A tryptophan on a helical face of the target lay at the centre of the binding site, with nonpolar side chains around it and charged ones farther out. The target was a Ref family recombination enhancement nuclease from Xanthomonadaceae, and the binder was a 113-residue nanobody.

Target sequence: MKRGRSTGNQTVEEAAWIRDVKKIGCLCCMAKGYRWDEDGPLAEAHHLLSGGIRRGHLFTVGLCAWHHRGVKAVDGWSIPMHRRKLGPSLMDGSVTFRAAFGDDESLLGWQRELVKAHRRAAA

Starting nanobody: QVQLQESGGGLVQAGGSLRLSCAASGNTDGFGANGWYRQAPGKEREFVAAIIGNGLTLYADSVKGRFTISRDNAKNTVYLQMNSLKPEDTAVYYCASGLGAYWGQGTQVTVSS

Here is the predicted structure of the unmutated complex.
């Protein structure tokens, strides 16, 4: 079955997922022992792919600007300092990124558990 | 590279306890997020527990209140205390680090009724 790239409108559930993913923060910063407060780098929604196609809005993980786009995310840090302290970005290549942080299913599994915990704390 | 070595598995009667250990060696740059997963025969691997940063813990609903994850950063070791074990807890338990970039070989836990 052929699927085009996802460009459609979000359901209520998908919008809530994306909102929570962004509020929780960058998974890869957490893996390096960093948890940012409200003044730290914001997480962006990174859409996971299957065969080059977006899997949908529920298949997103939160990554900061460094991990997601390879740009400075932490005030006062150089690009080499980001790489040294936070590990590789996706822009360093998927093989390098997976070697540091695991595959898409592992990241999504972590994201799902973090969203569950986030929602329980807000309730 | 990080090497993870699980220990502490075994056979235990229902209602019993086991403590799993996961010792990390090598480059510990990815040791800010650690987790335990399990896989029973014929089933998909499932999340059990995780510890992140300076002590945030997460638990699967099926183990909450019975299992406790902890970490000794000085020893680069993560622990899973498993209490009130049930036959459905029978599985191979895997330690993971770096959001799943590094995995141990697994340790068998068998809970008899």
């Amino acid at each position: 079955m052929k699927r085009g790239r996802s460009t459609g409108n979000q359901t209520v559930e998908e919008a809530a997922w994306i909102r929570d993913v962004k509020k929780i923060g960058c998974l890869c910063c957490m893996a390096k022992g960093y948890r940012w407060d409200e003044d730290g780098p914001l997480a962006e929604a990174h859409h996971l792919l299957s065969g080059g196609i977006r899997r949908g809005h529920l298949f997103t993980v939160g990554l900061c600007a460094w991990h997601h786009r390879g740009v400075k995310a932490v005030d006062g840090w150089s690009i080499p300092m980001h790489r040294r302290k936070l590990g590789p970005s996706l822009m360093d290549g998927s093989v390098t990124f997976r070697a540091a942080f695991g595959d898409d299913e592992s990241l999504l599994g972590w994201q799902r558990e973090l969203v569950k915990a986030h929602r329980r704390a807000a309730a | 590279q990080v090497q993870l070595q699980e220990s502490g598995g075994g056979l235990v009667q229902a209602g019993g306890s086991l403590r799993l250990s996961c010792a990390a060696s090598g480059n510990t740059d990815g040791f800010g997020a650690n987790g335990w997963y399990r896989q029973a025969p014929g089933k998909e691997r499932e999340f059990v527990a995780a510890i992140i940063g300076n002590g945030l813990t997460l638990y699967a609903d099926s183990v909450k209140g019975r299992f406790t994850i902890s970490r000794d950063n000085a020893k680069n070791t993560v622990y899973l205390q498993m209490n009130s074990l049930k036959p459905e807890d029978t599985a191979v338990y895997y330690c993971a680090s770096g959001l799943g970039a590094y995995w141990g070989q697994g340790t068998q836990v068998t809970v008899s009724s």

All structures and binding outcomes were computational predictions from a model of the interface, and none was measured. Numbering ran sequentially along each chain and followed no antibody scheme.

In the starting design, the first reference, binder residues A33, A50, I52 and L99 surrounded that tryptophan, W110, while framework Y37 hydrogen-bonded to it. Toward the edge, binder F47 and L58 leaned on target E113, and binder D61 formed a salt bridge with target R120.

## Positions 33, 52 and 59

The mutant A33->M/I52->T/Y59->W was less likely to bind, by the model. Binder A33 in CDR1 had rested against target A31 and W110, I52 in CDR2 against M30 and W110, and Y59 had only grazed the target. The mutant could not be placed reliably, and no single swap could be blamed.

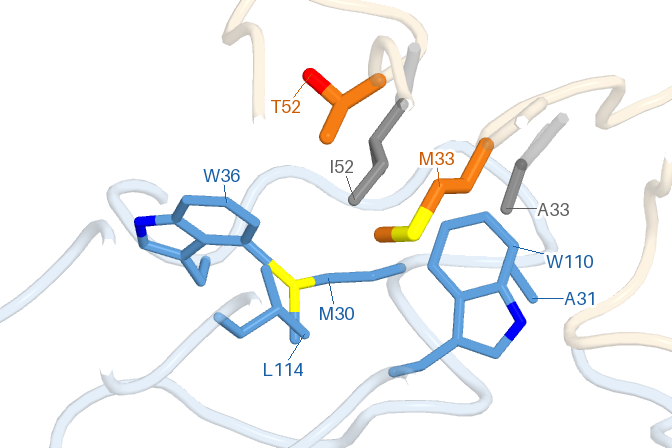
A33->M and I52->T near target M30, A31 and W110, with old side chains gray, new ones orange and target residues blue. Dashes in these pictures mark polar contacts in a single prediction; the description keeps to bonds found in a majority of the models.

## Serine at 101

With A101->S in CDR3, computed binding went down. The alanine had sat against target A100 and F101. A hydroxyl may have suited those nonpolar neighbours poorly, though there was no dependable structure to confirm it.

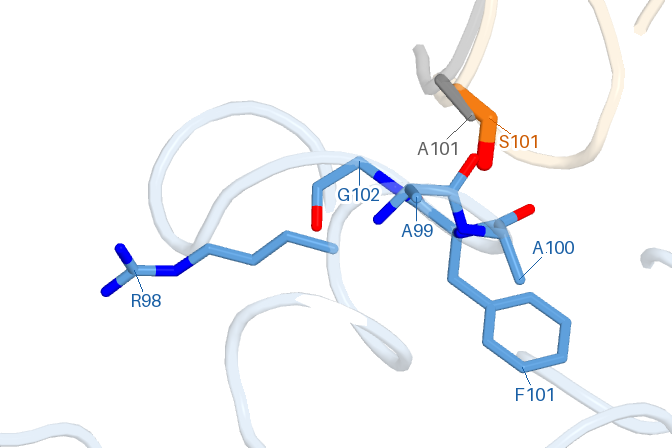
A101->S, laid onto the reference pose, beside target A100 and F101.

## Isoleucine at 56

The CDR2 swap L56->I left computed binding about level. Leucine had brushed target R35 and L114, whereas its isomer settled against R35. The closer contact brought no evident gain, and the reference kept leucine.

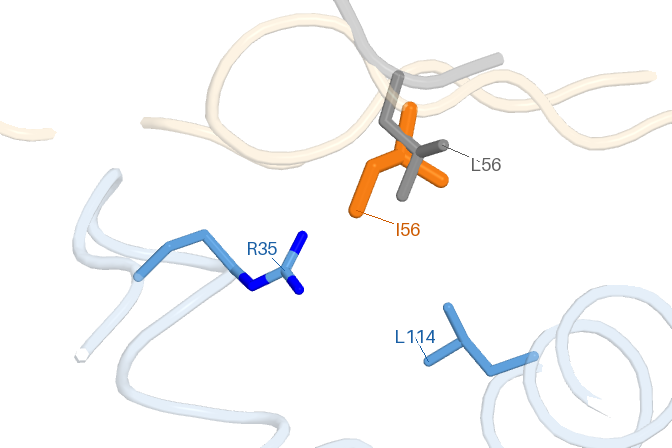
L56->I with target R35 and L114.

## Tyrosine at 58

L58->Y lowered computed binding. This CDR2 leucine had lain along a target helix, against E113 and L114. A longer, rigid ring may not have fitted there, but the mutant's position was uncertain.

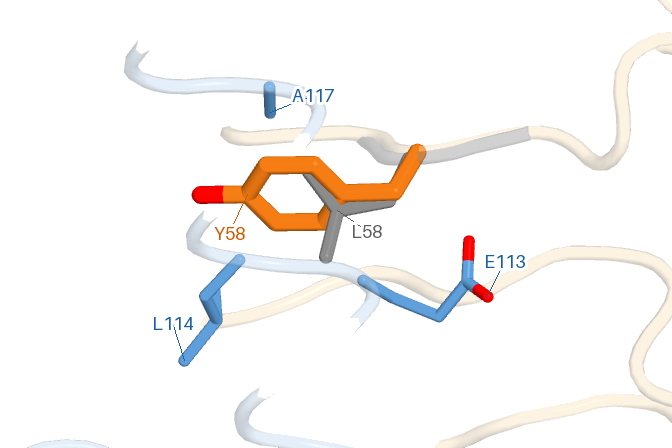
L58->Y beside target E113, L114 and A117.

## Leucine at 33

By the model, A33->L made the nanobody less likely to bind. Alanine's methyl group already reached target A31 and W110, so three more carbons probably crowded them. No trustworthy arrangement of the complex emerged.

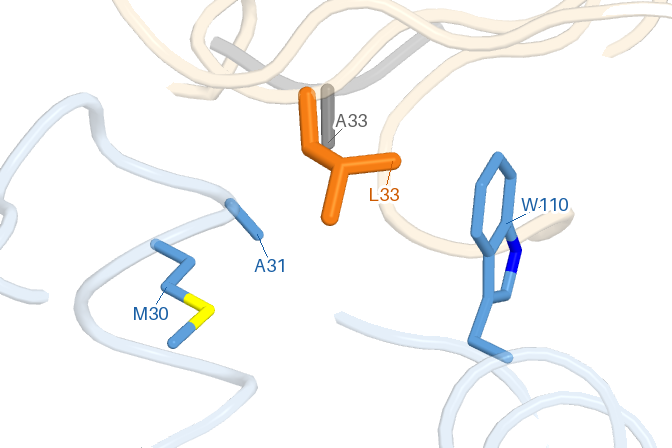
A33->L near target M30, A31 and W110.

## Lysine at 100

With G100->K, computed binding fell sharply. The CDR3 glycine had skimmed target F101, G102, S106 and W110, and the mutant's contacts could not be established. Lysine may have lacked room, or the loop may have needed a backbone shape that glycine adopts more easily.

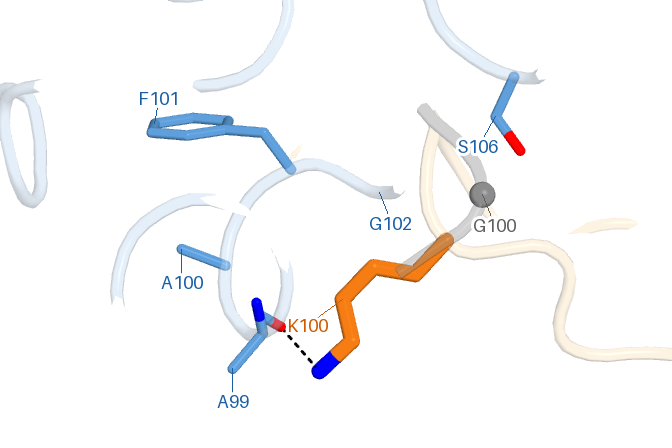
G100->K near target F101, G102 and S106.

## Positions 34, 52 and 54

The mutant N34->Q/I52->M/N54->T was more likely to bind, by the model, and became the reference. Binder Q34, like the asparagine before it, hardly met target W110. The flexible M52 kept isoleucine's contacts with target M30 and W110 and also reached A31. Binder N54 had lacked a steady partner, but T54 lay against target M30, G33, Y34 and R35 and made a backbone hydrogen bond with M30.

Further hydrogen bonds joined binder A33, G53 and Y102 to the target backbone at A31, M30 and A99, respectively. This suggested a more closely seated CDR2, although the credit belonged to the swaps as a group.

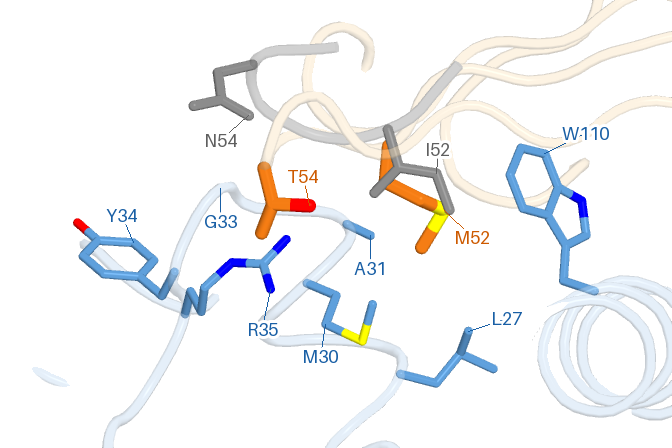
I52->M and N54->T with target M30, A31, Y34, R35 and W110.

## Positions 35, 52 and 99

G35->I/M52->V/L99->Y sent computed binding far down. Binder G35 and M52 had both been near target W110, while L99 in CDR3 had filled a hydrophobic pocket formed by target L27, C28, A31, F101, L107 and W110. Forcing in a larger, more polar tyrosine was one plausible cause, but the swaps were not separated and the modelled complex was unreliable.

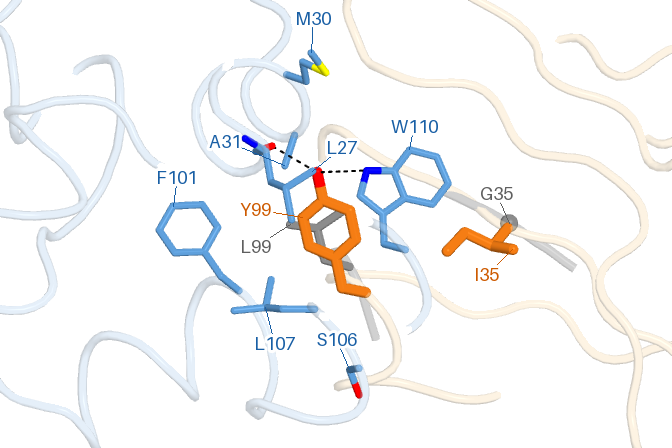
L99->Y and G35->I among target L27, F101, L107 and W110.

## Isoleucine at 57

After T57->I, the nanobody was about as likely to bind as before, by the model. Neither side chain at this CDR2 position engaged the target steadily. The hydrogen bond from binder Y102 to target A99 disappeared at no clear cost, and the swap was not kept.

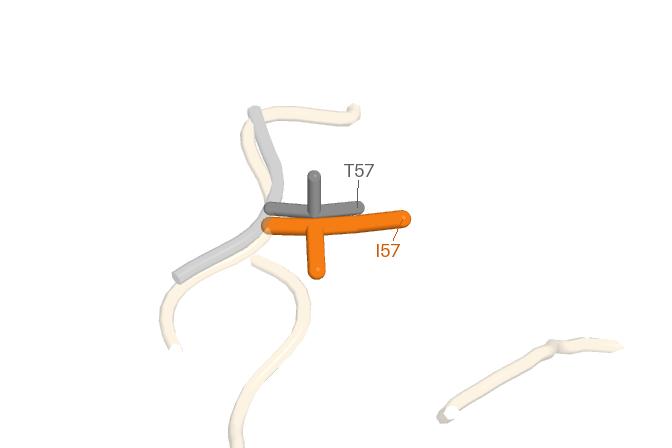
T57->I, with no target residue close enough to be drawn.

## Phenylalanine at 99

In the L99->F mutant, computed binding went down. The ring touched the same pocket residues as leucine, and its backbone gained a hydrogen bond to target S106, but binder A101 lost contact with target F101. The extra bulk seemed to be accommodated at the expense of neighbouring CDR3 packing.

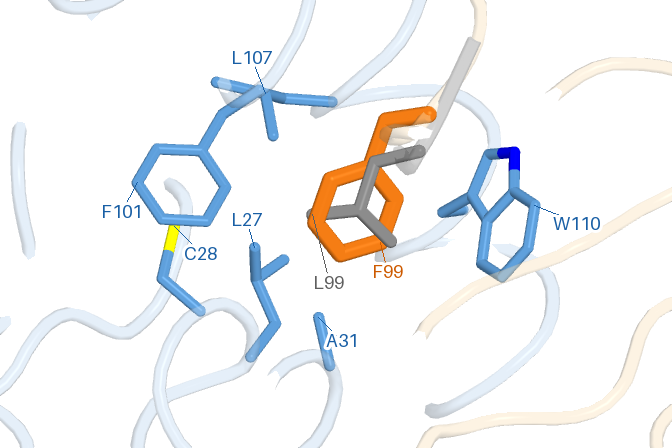
L99->F among target L27, C28, A31, F101, L107 and W110.

## Phenylalanine at 56

The model rated L56->F less likely to bind. Leucine had made only glancing contact with target M30 and L114, whereas phenylalanine pressed against L114 and A117. That added nonpolar contact did not explain the decline.

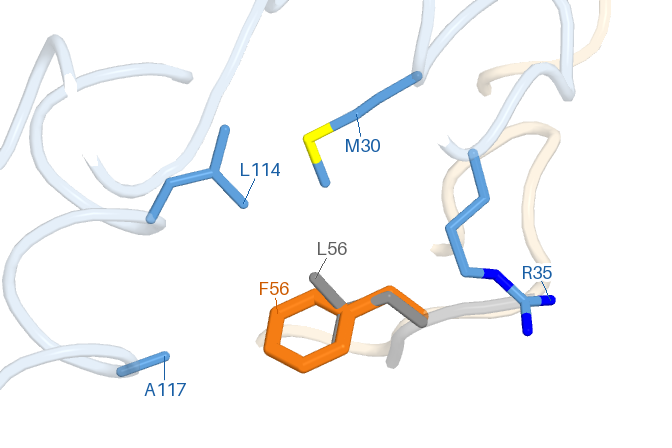
L56->F near target M30, L114 and A117.

## Positions 33, 52 and 56

For A33->Y/M52->L/L56->I, computed binding dropped steeply. Binder A33 and M52 had both fitted against target A31 and W110, with L56 at the margin. No credible placement was found. Tyrosine in alanine's small space was a likely culprit, though the other swaps may have contributed.

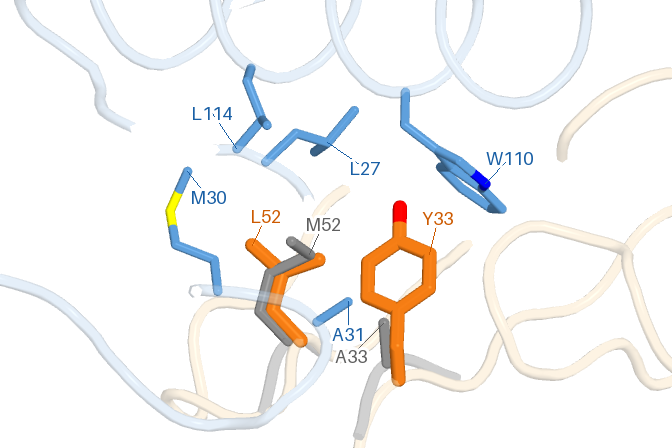
M52->L and A33->Y near target M30, A31 and W110.

## Positions 34, 54 and 99

Q34->T/T54->N/L99->F was far less likely to bind, by the model. Binder position 34 still only grazed target W110. Back at 54, asparagine touched target M30 but lost the backbone hydrogen bond and the contacts with the target loop from G33 to R35. Binder M52 also parted from target A31, and binder position 99 from target C28, while binder A101 again left target F101. Loosening two loops together probably outweighed a new contact between binder L56 and target L114.

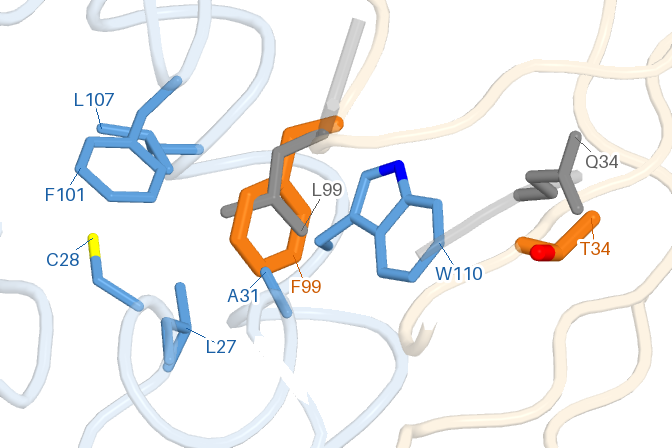
L99->F and Q34->T with target L27, F101, L107 and W110.

## Methionine at 33

On its own, A33->M brought computed binding down a long way. The reference alanine had nestled against target A31 and W110, its backbone hydrogen-bonded to that of A31. A long side chain probably prevented so close an approach, although the mutant's geometry remained unresolved.

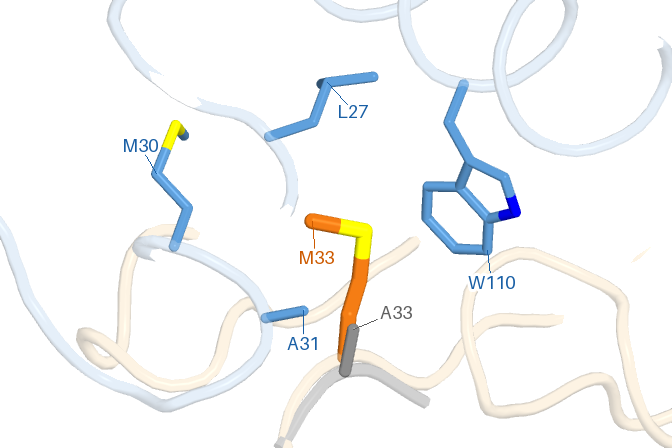
A33->M beside target M30, A31 and W110.

## Aspartate at 32

With G32->D, computed binding went up, and the mutant became the reference. The CDR1 glycine had lightly touched target A31 and K32. Aspartate formed a salt bridge with that lysine, so the gain plausibly came from pairing opposite charges at the rim of the site.

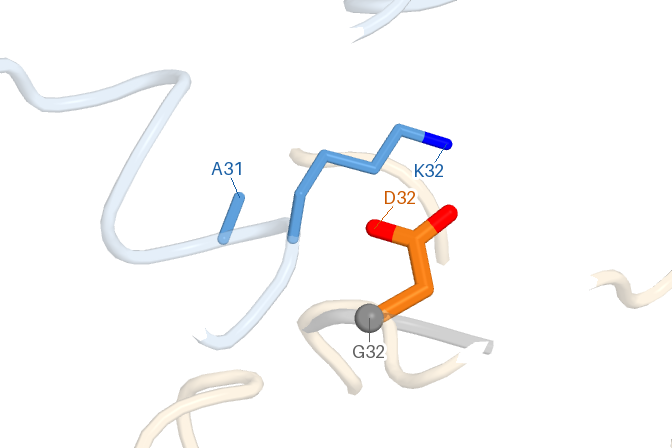
G32->D with target A31 and K32.

## Positions 33, 98 and 100

By the model, A33->R/G98->N/G100->K was much less likely to bind. Binder A33 had been tucked against target A31 and W110, and both CDR3 glycines had passed close to target G102. All three swaps added bulk and two added positive charge, possibly obstructing the approach, but the new contacts could not be determined.

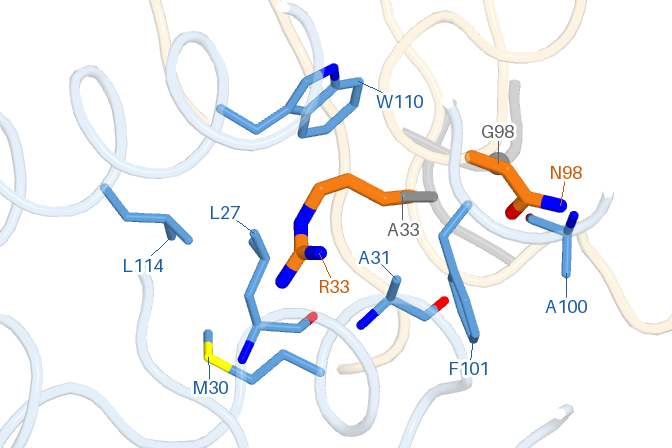
A33->R and G98->N, laid onto the reference pose, near target A31, F101 and W110.

## Position 99 alongside D32

Repeated on the reference carrying D32, L99->F lowered computed binding. Phenylalanine retained the pocket contacts and added a backbone hydrogen bond with target F101. However, binder M52 separated from target A31, and binder A101 from target F101. The latter loss accompanied every F99 mutant, supporting the idea that the ring displaced its neighbours.

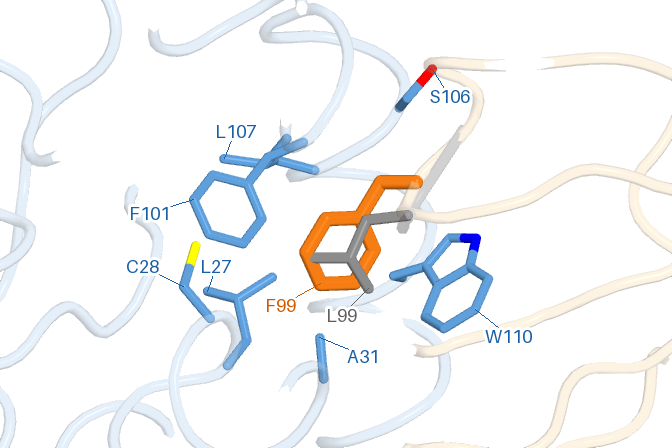
L99->F among target L27, A31, F101, S106 and W110.

## Valine at 34

Q34->V raised computed binding and was carried forward. Valine, like glutamine, scarcely reached target W110, but elsewhere in CDR1 the backbone of D29 gained a hydrogen bond to target K32. Valine's own contacts did not explain the result, which may have reflected a shift in the loop.

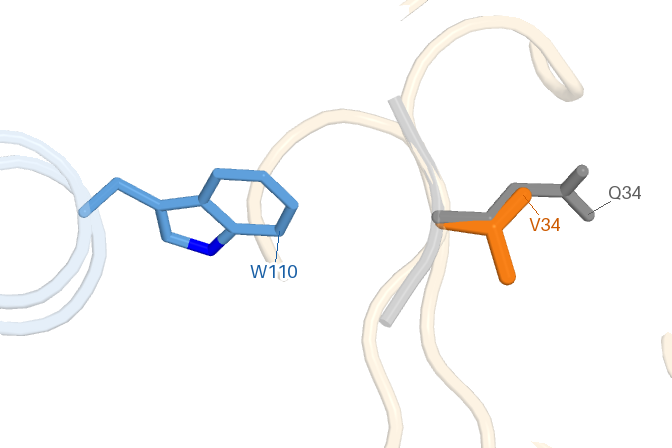
Q34->V near target W110.

## The final design and the site's preferences

That mutant was the best overall, far more likely to bind than the starting nanobody, by the model. It carried G32->D/N34->V/I52->M/N54->T.

Final nanobody: QVQLQESGGGLVQAGGSLRLSCAASGNTDGFDAVGWYRQAPGKEREFVAAIMGTGLTLYADSVKGRFTISRDNAKNTVYLQMNSLKPEDTAVYYCASGLGAYWGQGTQVTVSS

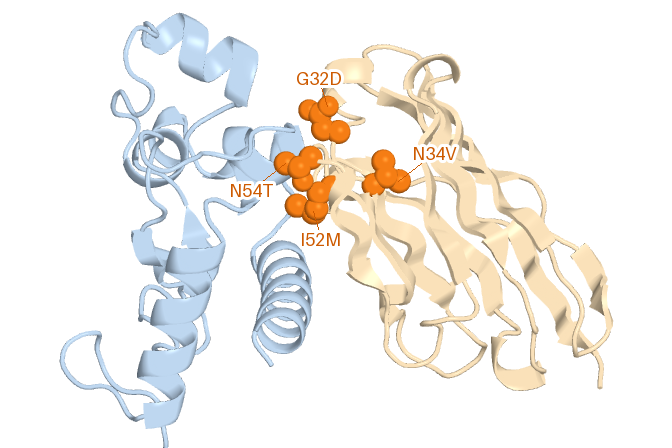
The final complex, with the target pale blue, the binder pale orange and side chains that differ from the start as orange spheres.

The predictions favored a close, nonpolar fit around target W110, with alanine at binder position 33, methionine at 52 and leucine in the pocket at 99, supported by the unvaried Y37 and A50. Nearby in the binder, they preferred leucine at 58, glycine at 100, alanine at 101 and, for less clear reasons, valine at 34.

At the rim they favored polar partners: binder D32 opposite target K32, and binder T54, introduced together with M52, lying along the target loop and hydrogen-bonding to R35 in the final complex. The main thing to avoid was added bulk where the fit was already close, especially larger side chains at binder positions 33 and 100, along with aromatic rings at 56, 58 and 99.